Q: What chemical problem does this site pose?

A: The target is a thioredoxin from Bacteroidota. The surface around its active site is built largely from loops and helices that mix oily side chains with polar groups. A binder has to displace water there while compensating for the hydrogen bonds that water made.

Q: These are the starting sequences.

Target: MVEDHEKILTLTDKNFQQQTRNKIVLIDFWASWCAPCRMMAPVLNDVAKELNGNSLVGKVNIEQYQSLAQRFGVRSIPTLILLKNGIEVNRFVGVKSKDFLLQQIGKV

Binder: QYYKDLKKFKKDLDAMMKDAKPDLDPKNAKKFKKEAEKLYKKFKKGKISVKEFNKEFNKLAEKYGFHDMGLYVPLQ

Here is the predicted structure of the unmutated complex.
């Protein structure tokens, strides 16, 4: 059981807009029953440690915030959605490496 | 209605399977769908919770070839 790094945002239906506007945010959609999602936790911690400035990592628990999962059409997890200023610019389905995610964030 | 809810579940299940693993063997896809529908019916009868459904649904998914992902079908 890997705890989230202090830099990782916990996104809710109440804070989502405020936390994602004027920022680049990589959002991990996950659930506790999802074993591949748990594999992403240490990867995302490492990504968060290496990010500078206006780029952040956030997480949405789809068990708690089904409306956010529905808004983005998430049907399999983990799904990682890259937002720029609240607008989806890319998404990645399945387990991804740190280096891949950092590269994708750097392109934004 | 129960019948409308099952129809929606089947539709969402088909969409999810197409998105997640479109090249799944048709015999395994058929077996998975049949067992998933049985599990959905238990949920609708109140015999299992949403949490129990998701756990068992994903056990079925792994059995029939959905590896390295969790599947999510909206039930609420």
């Amino acid at each position: 059981m890997v705890e989230d790094h202090e830099k990782i945002l916990t996104l809710t239906d109440k804070n989502f807009q405020q936390q994602t506007r004027n920022k680049i945010v990589l959002i991990d959609f996950w659930a506790s029953w999802c074993a591949p999602c748990r594999m992403m936790a240490p990867v995302l911690n490492d990504v968060a440690k290496e990010l500078n400035g206006n780029s952040l990592v956030g997480k949405v628990n789809i068990e708690q915030y089904q409306s956010l999962a529905q808004r983005f059409g998430v049907r399999s997890i983990p799904t990682l959605i890259l937002l720029k200023n609240g607008i989806e610019v890319n998404r990645f389905v399945g387990v991804k490496s740190k280096d891949f995610l950092l590269q994708q964030i750097g392109k934004v | 209605q129960y019948y409308k809810d099952l129809k929606k579940f089947k539709k969402d299940l088909d969409a999810m399977m197409k998105d997640a693993k479109p090249d799944l063997d048709p015999k395994n896809a058929k077996k998975f769908k049949k067992e998933a529908e049985k599990l959905y019916k238990k949920f609708k009868k109140g015999k299992i919770s949403v949490k129990e459904f998701n756990k068992e649904f994903n056990k079925l998914a792994e059995k029939y070839g959905f590896h390295d992902m969790g599947l999510y079908v909206p039930l609420q």

How are swaps evaluated?

A: Each step modifies the best design so far and is compared with it. All structures, and all verdicts on whether binding rises, falls or holds, are computed rather than measured. The starting binder has no reliably predicted placement on the target.

Q: What does G70E do?

A: It scores below the start. A flexible glycine in a binder loop becomes a charged glutamate, but neither version docks convincingly, so contacts offer no explanation.

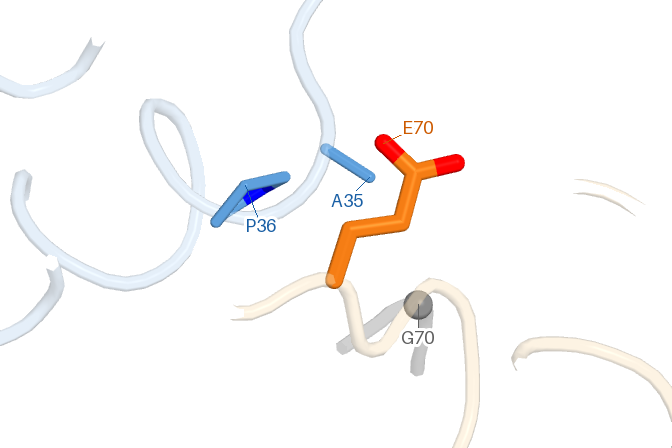
G70E near target Ala35 and Pro36, with the old binder laid onto the new pose, the old side chain gray, the new one orange and target residues blue. Dashes in these pictures mark polar contacts in a single prediction; some don't hold up in repeat predictions, and the text doesn't count them.

Q: And G70S, at the same position?

A: That is also expected to hurt. Serine is small and neutral, yet the placement remains uncertain, and glycine stays.

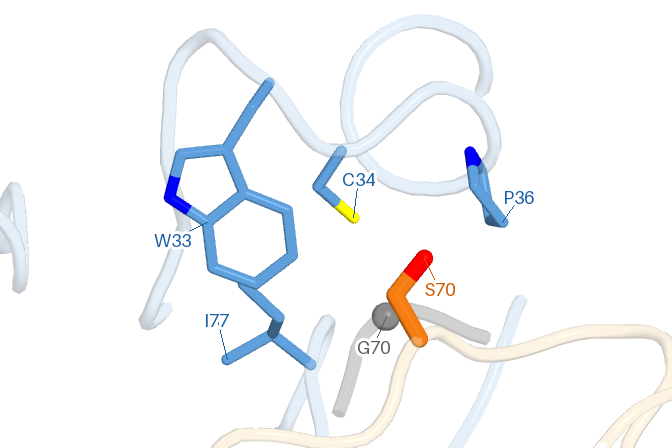
G70S with target Trp33, Cys34, Pro36 and Ile77.

Q: What about L71F with Y72L?

A: The pair underperforms in silico. It effectively moves an aromatic ring one place back along the loop. With the complex still ill defined, neither swap can be blamed individually, and both are dropped.

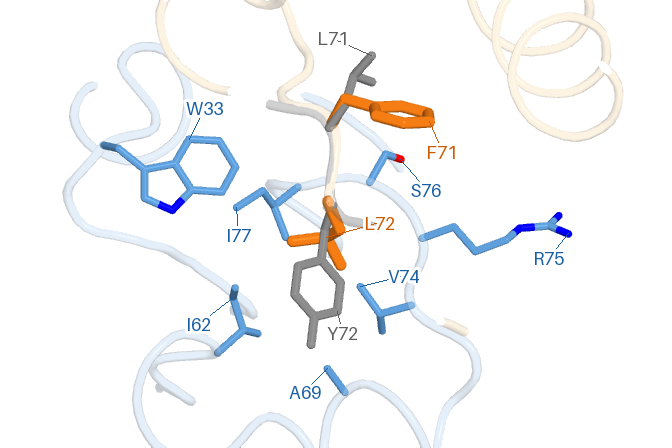
L71F and Y72L with target Trp33, Ile62 and Val74 through Ile77.

Q: How do G70V and Y72F fare?

A: Together they are predicted to strengthen binding, and both are kept. A definite pose emerges. Binder Val70 rests against target Trp33 and Pro36 and forms a backbone hydrogen bond with Ile77. Binder Phe72 nestles among target Ile62, Val74, Arg75, Ser76 and Ile77, its backbone bonding to that of Arg75. Nonpolar side chains plausibly suit this patch while the main chain satisfies its polar groups, though the two swaps' shares are unknown.

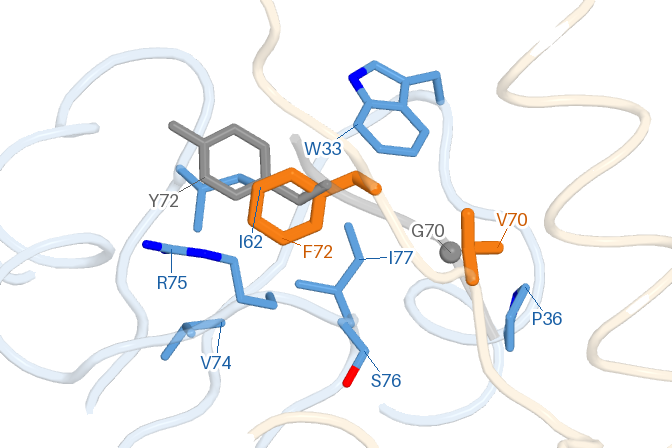
G70V and Y72F with target Trp33, Pro36, Ile62 and Val74 through Ile77.

Q: What happens with D68Y?

A: It scores below the best design so far. Binder Asp68 lies against target Gly94 and Val95, with a backbone hydrogen bond to the latter. With tyrosine the pose becomes unreliable, perhaps because the ring is too bulky for so close an approach. Aspartate stays.

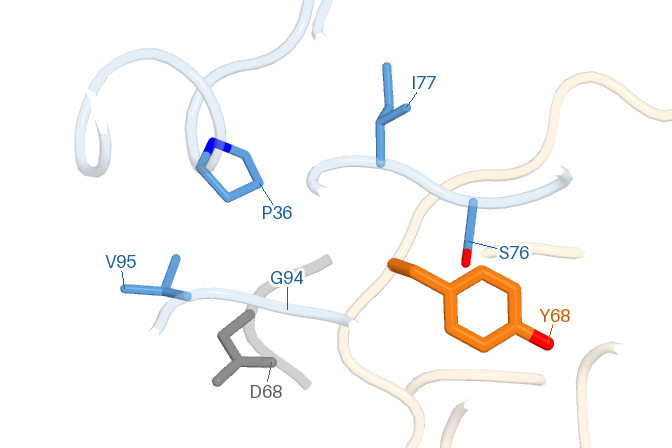
D68Y laid onto the earlier pose, near target Pro36, Gly94 and Val95.

Q: And D68N?

A: Asparagine outperforms aspartate in silico and is carried forward. It preserves the backbone bond and packing with target Val95, although the Gly94 contact fades. The side chains are similar in size, so the gain may come from no longer pulling a negative charge out of water.

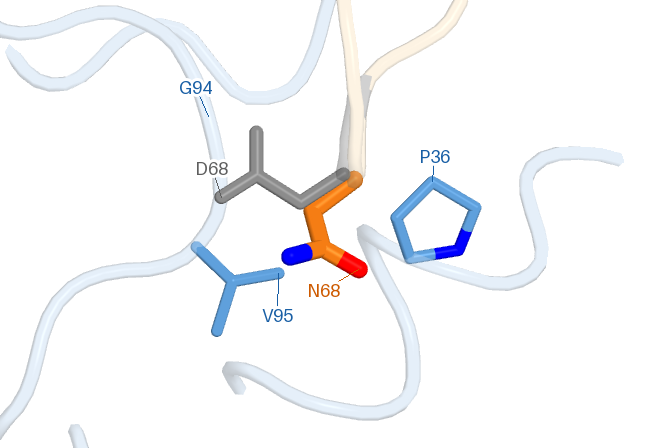
D68N with target Pro36, Gly94 and Val95.

Q: What does N58A do?

A: It is expected to help, and it is kept. Asn58, in the binder's third helix, has no lasting contact with the target, whereas alanine sits against target Trp33. The pose shifts: binder Asn54 and Lys55 also reach Trp33, and Asn68 regains Gly94. Meanwhile binder Ala15 and Met16 leave target Arg75, and binder Asp19 loses its salt bridge to Arg91. A small methyl group may let the helix settle onto the tryptophan ring.

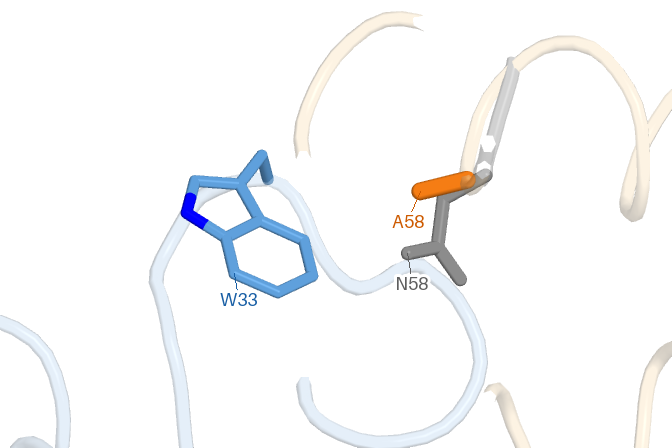
N58A beside target Trp33, with the old binder laid onto the new pose.

Q: How about Y2F, in the first helix?

A: It is predicted to weaken binding sharply, so tyrosine stays. Binder Tyr2 leans on target Arg75, while phenylalanine keeps no consistent contact. Only a hydroxyl is removed, which suggests that it helps position the ring or the helix, though no specific hydrogen bond accounts for this.

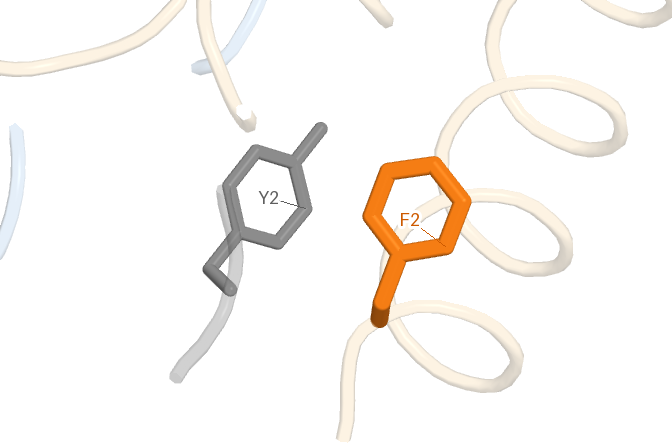
Y2F, with the old binder laid onto the new pose and no target residue close enough to draw.

Q: What follows from E62R?

A: It scores far below the best design so far and is discarded. Glutamate and arginine at this third-helix position both merely graze target Ala35. Elsewhere, binder Val70 gains contact with target Trp33 as Lys55 loses it, and the backbone of binder Leu75 bonds to target Gln66. These changes do not explain so large a drop.

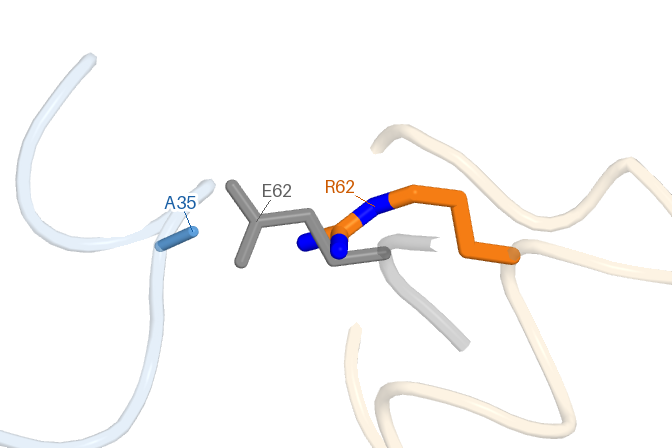
E62R beside target Ala35.

Q: What about K51R, N54Y, E62V and H67L together?

A: The set underperforms badly in silico and is dropped. Beforehand, binder Asn54 rests on target Trp33, while Lys51 only brushes target Glu63, Glu62 brushes Ala35, and His67 brushes Pro36, Met39 and Val95. Afterwards there is no dependable pose. Tyrosine might crowd the tryptophan, but any of the swaps could be responsible.

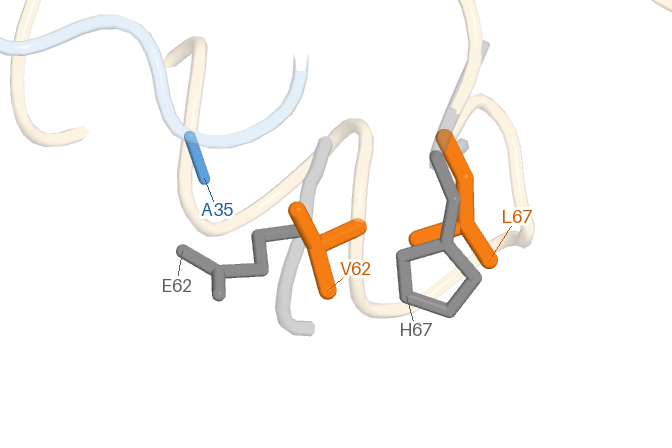
The E62V and H67L swaps, with target Ala35.

Q: And L71F by itself?

A: It is expected to hurt considerably, so leucine remains. Binder Leu71 has only glancing contact with target Arg75 and Ser76, yet phenylalanine leaves the whole placement uncertain. A rigid ring may disturb the loop between Val70 and Phe72, which both grip the target.

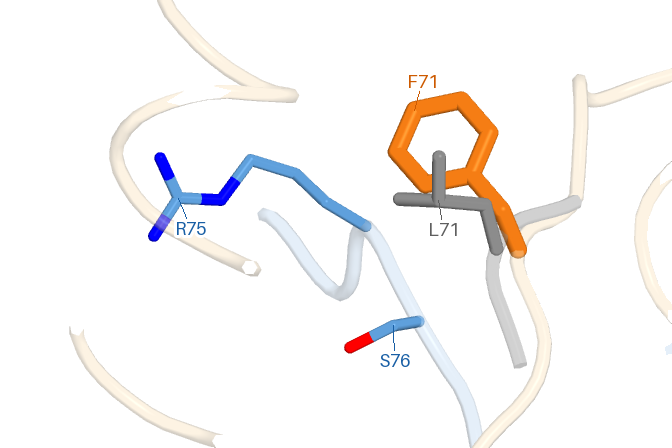
L71F with target Arg75 and Ser76.

Q: What does L75E do?

A: It scores above the best design so far and is retained. Leu75, near the binder's end, lies against target Glu63 and Gln66. Glutamate gives up the Glu63 contact but still packs on Gln66 and adds a hydrogen bond to it. This polar edge seems to suit a hydrogen-bonding side chain better than an oily one.

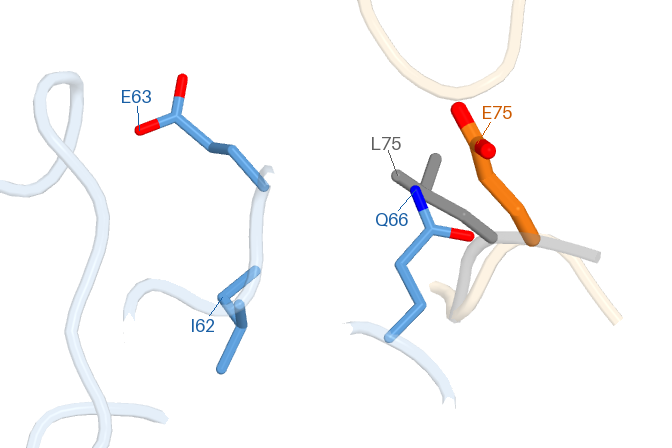
L75E with target Ile62, Glu63 and Gln66.

Q: How do E62L, M69Q, L71I and P74L fare?

A: The combination is predicted to strengthen binding and is carried forward. Binder Leu62 packs against target Ala35, which glutamate hardly reached. Binder Gln69 trades methionine's packing on target Ser76, Val93 and Gly94 for a hydrogen bond to Ser76, and Ile71 meets that serine more fully than leucine did. Binder Leu74 rests on target Gln66 and Gln70, where proline made no stable contact.

Binder Phe72 loses its backbone bond to target Arg75, and Glu75 now bonds to target Gln66 through its backbone instead. Broader packing probably outweighs the losses, but no single swap can take the credit.

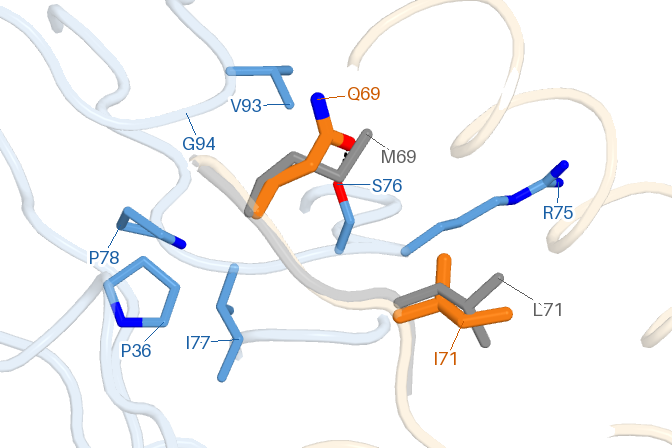
M69Q and L71I with target Arg75 through Pro78, Val93 and Gly94.

Q: What about A58F with N68R?

A: They score far below the best design so far, and neither is kept. Binder Phe58 extends beyond target Trp33 to Cys34 and Ala35, while binder Val70 loses its contact with Cys34. Binder Arg68 keeps the backbone pairing with target Val95, but lacks asparagine's Gly94 packing and additional bond to the Val95 backbone. It also brings a positive charge close to target Lys96. Crowding, repulsion or both could be the cause.

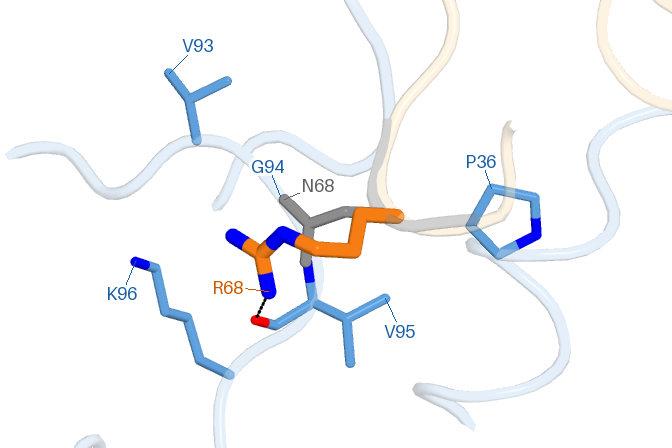
N68R with target Pro36 and Val93 through Lys96.

Q: And D19Y, N54D, L62S and Q69Y?

A: This group is expected to hurt greatly and is set aside. The binder docks differently. Its Asp19 only skimmed target Val93, whereas Tyr19 lies against Trp33, Ile62, Glu63 and Gln66 and bonds to the Ile62 backbone. Binder Asp54 and Ser62 lose the contacts with target Trp33 and Ala35, and Tyr69 just grazes Arg75 instead of bonding to Ser76. The new contacts apparently cannot replace the old arrangement.

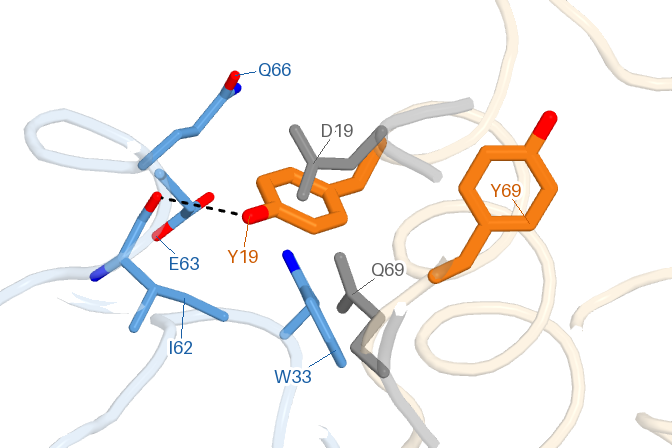
D19Y and Q69Y with target Trp33, Ile62, Glu63 and Gln66, the old binder laid onto the new pose.

Q: What happens with A58N?

A: Restoring asparagine is predicted to weaken binding substantially, so alanine stays. The position loses its hold on target Trp33, binder Val70 leaves Cys34, and binder Ile71 leaves Ser76. This supports the inference that alanine helps seat both helix and loop.

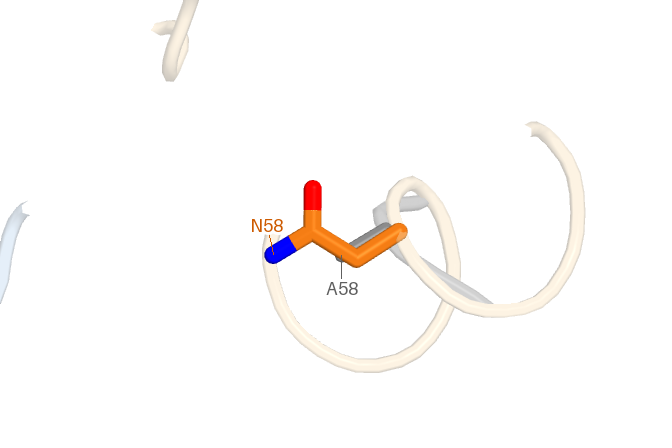
A58N, with the old binder laid onto the new pose and no target residue close enough to draw.

Q: Which design is best overall?

A: The one carrying N58A, E62L, D68N, M69Q, G70V, L71I, Y72F, P74L and L75E. It scores far above the start, with a confidently predicted interface.

Final binder: QYYKDLKKFKKDLDAMMKDAKPDLDPKNAKKFKKEAEKLYKKFKKGKISVKEFNKEFAKLALKYGFHNQVIFVLEQ

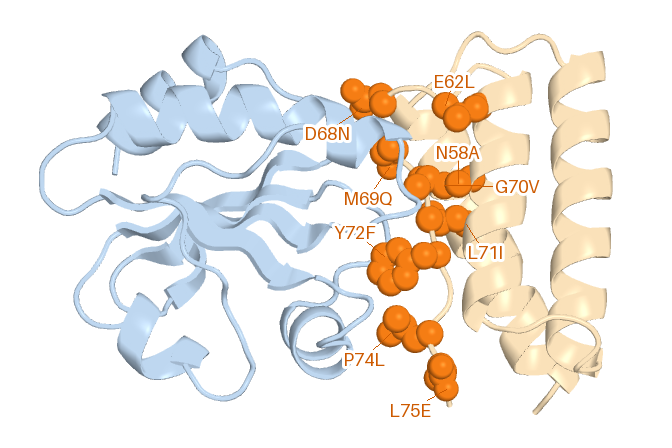
The final complex, with the target pale blue, the binder pale orange and side chains that differ from the start as orange spheres.

Q: What does this target want from a binder?

A: The predictions favor a loop that pairs its backbone with target Ile77 and Val95, here through binder Val70 and Asn68. They favor a neutral amide at binder position 68, and nonpolar Val70 and Phe72 against target Cys34 and the patch around Trp33, Ile62 and Ile77. On the neighbouring helix, small Ala58 covers target Trp33, joined by Asn54 and Lys55.

At the edges, binder Glu75 suits target Gln66, and binder Asp12 forms a salt bridge with target Arg75. Binder Leu62, Gln69, Ile71 and Leu74 add packing and a hydrogen bond, but are supported only as a group.

The predictions argue against glutamate or serine at binder position 70, tyrosine at 68, phenylalanine at 71, asparagine at 58, arginine at 62, and removing the hydroxyl of Tyr2. Less certainly, they discourage bulk at 58 and positive charge beside target Lys96.